Target, a DUF3887 domain-containing protein: MKKFKILTLTALVLLLVACGSKTKKMSDEDFNKYQKEAQAAISLVNERKTDEFIDLTEKSLGFKKEILEEGYKNLEKNGKFVEFGDAKGIYEEDKNSGTSYSTILQKVKYEKKDVLFRVSFNKDDKIVGIFFK

Starting nanobody, numbered sequentially along the chain: EVQLVESGGGVVQPGGSLRLSCAASGFTFSYYAMSWVRQAPGKGPEWVSRINPDGDTTYYADSVKGRFTISRDNSKNTLYLQMNSLRPEDTALYYCARWDYMRAGTDSSSQGTLVTVSS

Structure prediction before any mutation:
Amino acid sequence: MKKFKILTLTALVLLLVACGSKTKKMSDEDFNKYQKEAQAAISLVNERKTDEFIDLTEKSLGFKKEILEEGYKNLEKNGKFVEFGDAKGIYEEDKNSGTSYSTILQKVKYEKKDVLFRVSFNKDDKIVGIFFK
Amino acid sequence: EVQLVESGGGVVQPGGSLRLSCAASGFTFSYYAMSWVRQAPGKGPEWVSRINPDGDTTYYADSVKGRFTISRDNSKNTLYLQMNSLRPEDTALYYCARWDYMRAGTDSSSQGTLVTVSS
């Protein structure tokens, strides 16, 4: 994903400091559950159903609609949704809090390009992050 | 691009107070939850506090509850940490960090500001 290679010294240092993040392969049971939830969330993004997506998020983080709307601009360039591709599930640990998140990496095929979505869930199955490029 | 610059650290006696500032640029500050994190010499990072984008909901680590107050001024793109009743164990390098909804986690790129609490 060369377009998001943001090469400020500061951004590079953050990437290097975070390189030791702990990940584990997700169990098959959790993968089946969270893949369905991730695909449902991605479908809301594809249909621009922003309020419904926000309802799936962890409220204490105060997710702003404007964050999604900026992402829509980048996603719009790829054309219409075609199908979901391969996916992988991992458990990730935030080094600063020790909190574990369940993360789905979902390939999504659009007319002009494939996009890798990263959707993360907390222990209450609420979305705490969504990344796509 | 994202820039966070801390200031206000220094040397204080136990029981003293300091107010840290974090100047933000390169992103729309008012859209993001913000955190303070600290790292004592030879130790790993420790989360201290978080504040939501609108500034009306705050969270604190147990070790600082009642002594520290996080706040923000969205018109000045600035995050604050008021630290009262400081103890020697509060000695650390303090950083501000942005919550990254895109990656789920903290996104910090700053050098921090040193707080030393000693008699």

All structures and outcomes below are a model's predictions, and none is a laboratory measurement.

## Step 1: Y101K

Once Y101K is introduced into the binder, the predicted interaction weakens. The tyrosine rests against target F63, hydrogen-bonds to the backbone of target L61 and pairs backbone to backbone with target I130. With lysine, the binder cannot be placed reliably, suggesting that a flexible, charged chain suits this nonpolar patch poorly. The starting sequence remains the working design.

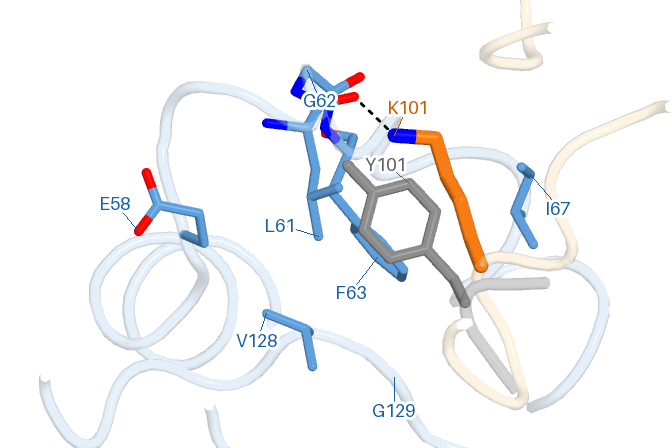
Y101K, with the old side chain gray, the new one orange and target residues, including L61, F63 and I67, blue. Here and below, any dashes link polar atoms that lie close in one sampled model; the text goes by what most predictions agree on, which may be fewer bonds.

## Step 2: Y101G

Y101G renders the binder less potent in the prediction. Glycine could in principle keep the backbone bond to target I130, but it offers nothing to cover F63, and no dependable binding mode emerges. The side chain itself appears to matter, and tyrosine stays.

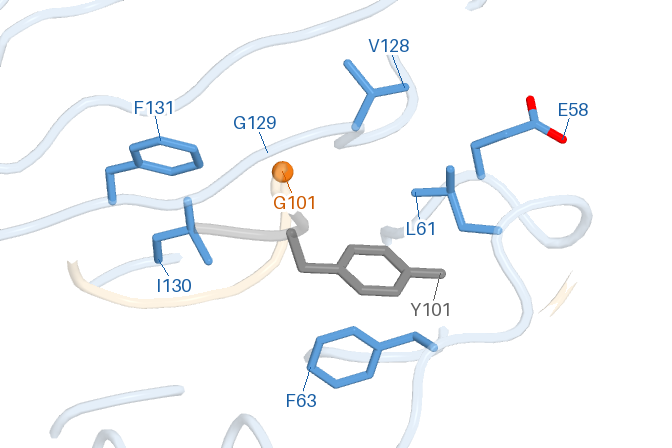
Y101G beside target L61, F63 and I130.

## Step 3: Y32M

Y32M counts as a loss for predicted binding and is dropped. Binder Y32 lies against target I67, whereas the methionine variant has no well-defined position on the target. Methionine is also hydrophobic, so that property alone seems insufficient here.

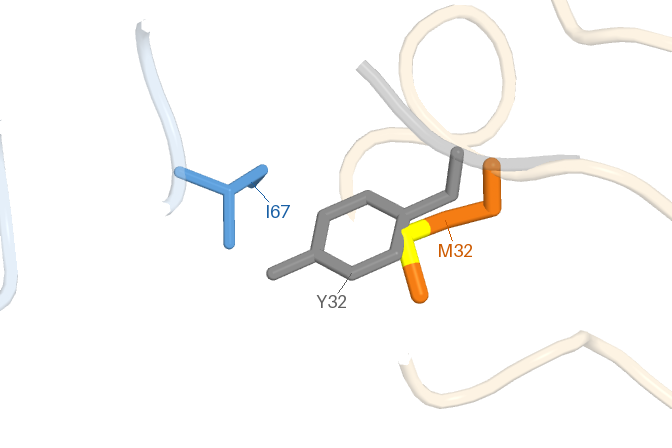
Y32M next to target I67.

## Step 4: A33P

The A33P variant is expected to bind far more strongly than the working design, and replaces it. Alanine only grazes target L61, while proline settles against it, plausibly filling a gap and stiffening the binder loop.

Elsewhere, binder V37 gains contact with target N96, and binder A104 with target Y101. The improvement comes despite the loss of hydrogen bonds from binder Y101 to the target L61 backbone and from the binder R103 backbone to target R118.

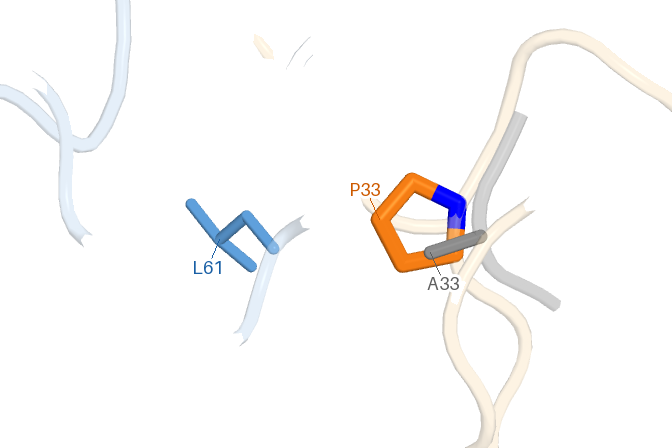
A33P alongside target L61.

## Step 5: M102S

According to the model, M102S likely enhances binding, and it is carried forward. Both residues contact target F131 and hydrogen-bond through their backbone to target R118, so the contacts do not explain the gain. A small side chain may simply be easier to accommodate.

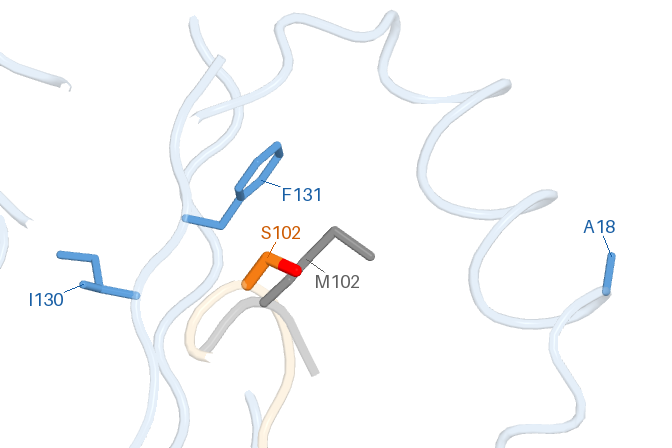
M102S with target A18, I130 and F131.

## Step 6: P53R

With P53R in place, the modelled interaction weakens sharply, so proline is retained. It fits against target G62 and K64, while the arginine variant finds no convincing placement. The longer, more flexible residue may spoil a close fit, and it could also put positive charge near K64.

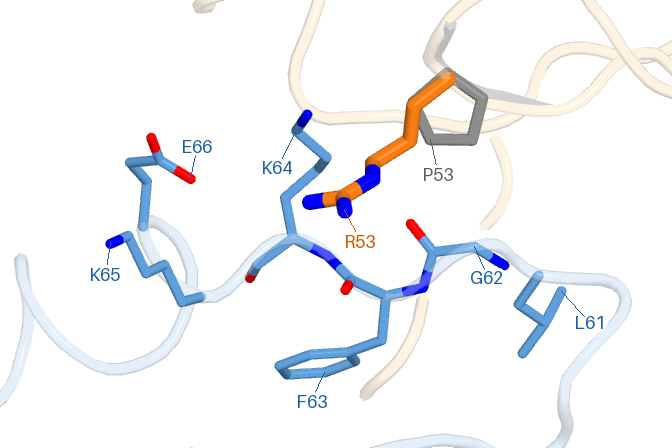
P53R, laid onto the earlier design's pose, near target G62, K64 and E66.

## Step 7: S102W

S102W makes the binder much less potent by prediction and is rejected. Tryptophan keeps contact with target F131 and reaches I67 and I130, but the backbone bond to target R118 disappears, as does contact between binder Y31 and target E70. Added nonpolar surface apparently cannot offset the disruption, consistent with a preference for a small residue here.

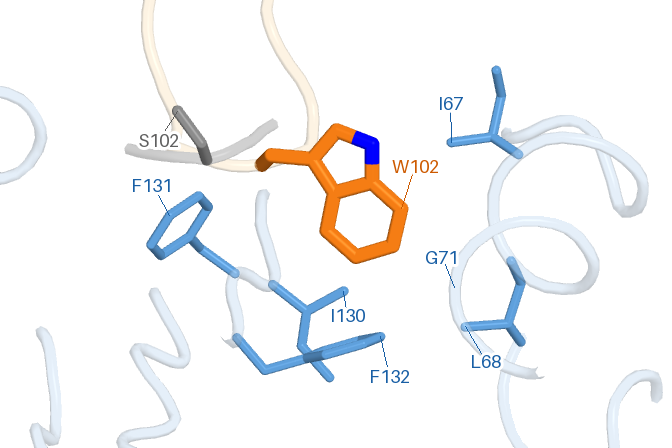
S102W among target I67, I130 and F131.

## Step 8: W99L

W99L rates as a heavy loss for computed binding. The tryptophan spans target L61, Y101 and V128 and hydrogen-bonds to the V128 backbone. Leucine has neither the broad ring nor its hydrogen-bond donor, which probably explains why the complex becomes uncertain. W99 is kept.

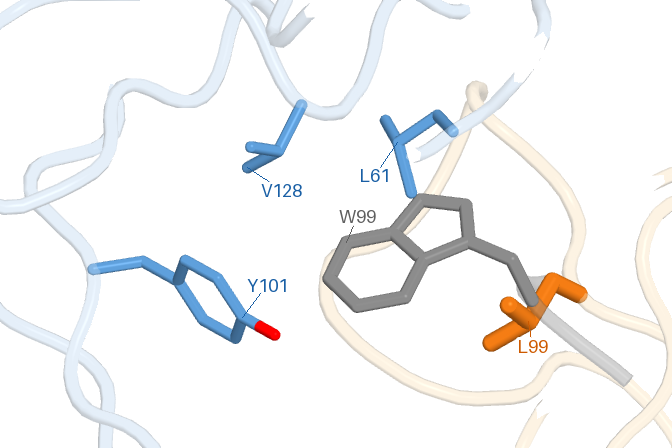
W99L with the target's L61, Y101 and V128.

## Step 9: Y101F

The Y101F variant is predicted to bind far more weakly than the working design and is set aside. Phenylalanine preserves contact with target F63 and I67 and the backbone pairing with I130, but trades V128 and G129 for L61. Binder Y31 also loses target E70 and gains K64. The tyrosine hydroxyl may help orient the ring, although it makes no hydrogen bond to the target in the working design, and the size of the drop is not fully explained.

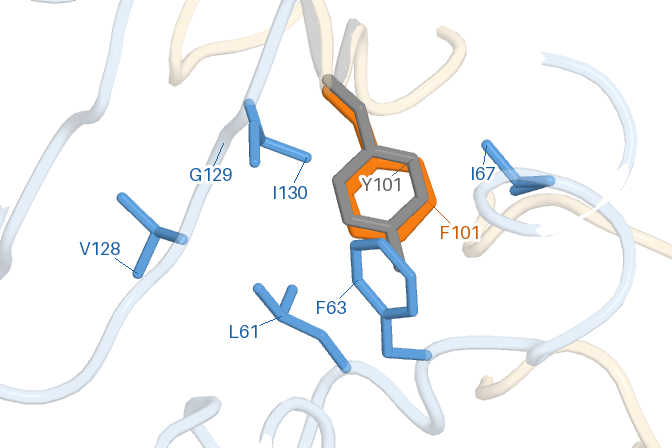
Y101F amid target L61, F63, I67, V128, G129 and I130.

## Step 10: S108L

The model indicates that S108L likely diminishes binding greatly, so serine remains. It only brushes target K95 and N96, whereas leucine presses against N96. However, binder Y95 loses its hydrogen bond to N96, and binder Y31 loses target E70. A bulky nonpolar group may disturb hydrogen bonding at this polar loop.

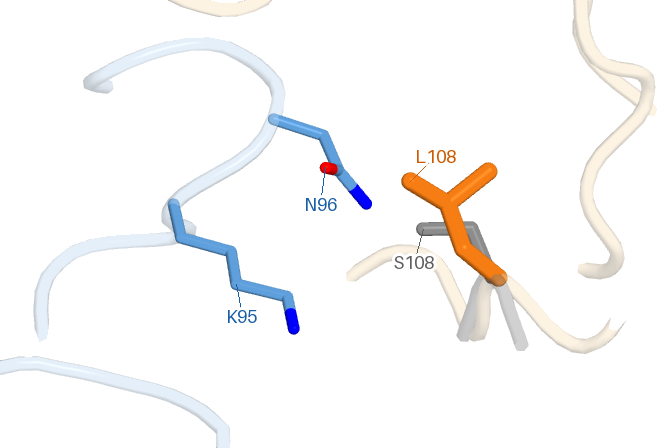
S108L beside target K95 and N96.

## Step 11: G105D

Once G105D is made, the computed interaction weakens, and the edit is discarded. Glycine lightly touches target D94 and Y101, while aspartate holds no stable contact. Binder R103 gains a salt bridge to target D94 and contacts with target Y101 and S120. Against this, binder A104 leaves target Y101, binder T106 loses its backbone bond to D94, and binder Y31 leaves target E70. The loop seems to rearrange at a net cost.

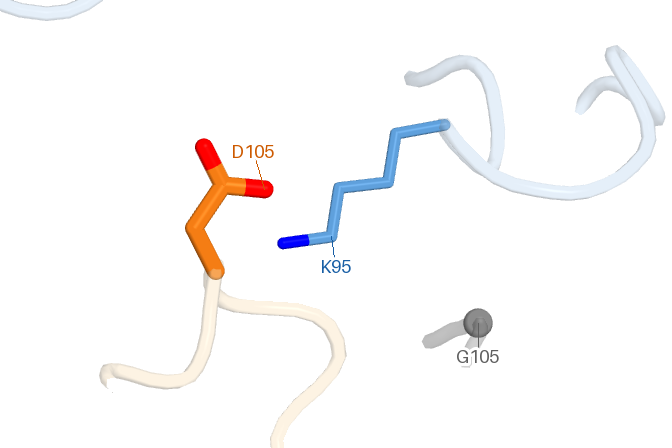
G105D near target K95, with the old binder laid onto the new pose.

## Step 12: Y32L

Y32L renders the binder more potent in the model and joins the working design. Leucine touches target I67 less than tyrosine does, but neighboring binder Y31 gains a hydrogen bond to target E70. The benefit may therefore be indirect, with branched leucine positioning the loop in a way that neither tyrosine nor flexible methionine does.

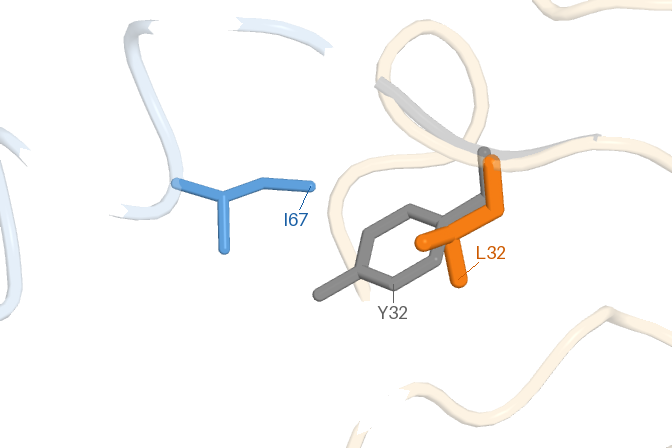
Y32L next to target I67.

## Step 13: A104R

A104R amounts to a major setback for predicted binding and is not adopted. Alanine sits against target Y101, while the arginine variant yields no trustworthy arrangement. A space suited to a methyl group probably cannot take a long, charged chain.

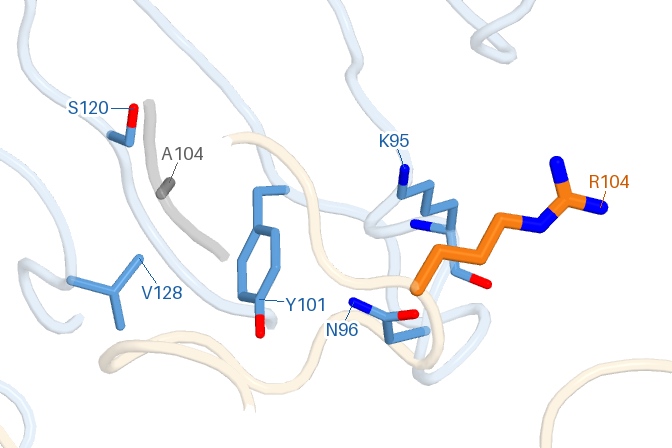
A104R, laid onto the earlier design's pose, with target K95, N96 and Y101.

## Step 14: A104N

The A104N variant is expected to show much weaker binding than the working design, which keeps alanine. Contact with target Y101 gives way to glancing contacts with target L16 and R118. The binder shifts, and its T106 loses hydrogen bonds to target D94 and N96. Even a modestly larger polar residue appears to fit poorly.

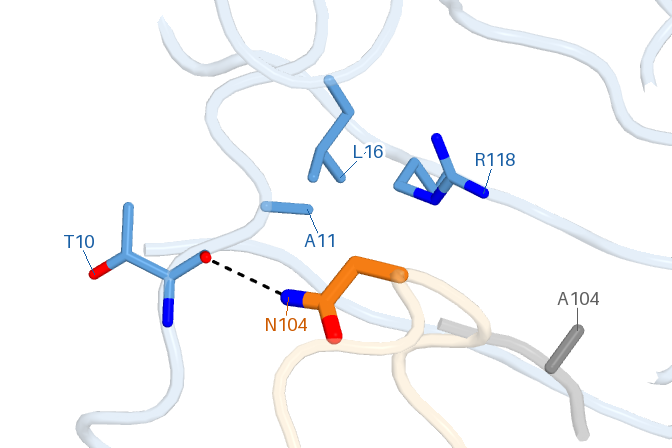
A104N near target L16 and R118, with the old binder laid onto the new pose.

## Step 15: P53Q

Judging by the model, P53Q likely reduces binding severely, and proline stays. Its fit against target G62 and K64 gives way to an unresolved binding mode. Since neutral glutamine fares poorly as arginine does, losing proline's compact, rigid ring is a likelier cause than charge alone.

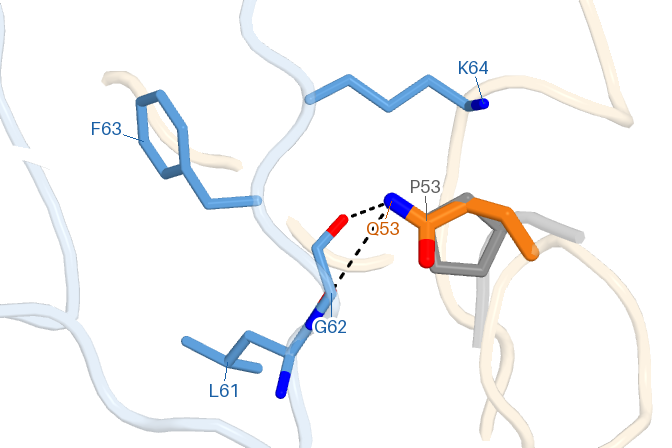
P53Q beside target L61, G62, F63 and K64.

## Final design and target preferences

The best design, Y32L/A33P/M102S, is predicted to bind far better than the start: EVQLVESGGGVVQPGGSLRLSCAASGFTFSYLPMSWVRQAPGKGPEWVSRINPDGDTTYYADSVKGRFTISRDNSKNTLYLQMNSLRPEDTALYYCARWDYSRAGTDSSSQGTLVTVSS

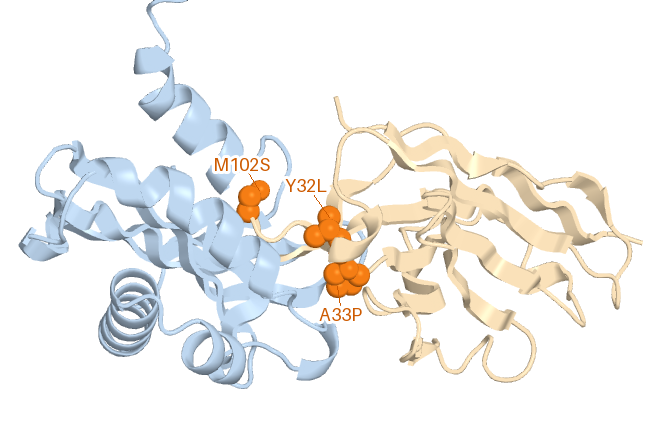
The final complex, with the target pale blue, the binder pale orange and the Y32L/A33P/M102S side chains as orange spheres.

The predictions favor an aromatic core on the binder: W99 against target L61, Y101 and V128, and tyrosine at 101 against target F63 and I67, both hydrogen-bonded to the backbone of a target strand. Around it, they favor prolines at binder positions 33 and 53, leucine at 32, and the small residues S102, A104 and G105.

Polar contacts complete the modelled interface, joining binder Y31 to target E70, R50 to S60, D54 to K64, T106 to D94, and Y95, T106 and S108 to N96. Of these binder positions, only 108 is varied here.

The predictions disfavor replacing either core aromatic, even with phenylalanine at 101, as well as methionine at 32, long polar chains at 53, and added bulk or charge at 102, 104, 105 or 108. They reward close fit that preserves the surrounding interface over extra contact at a single residue.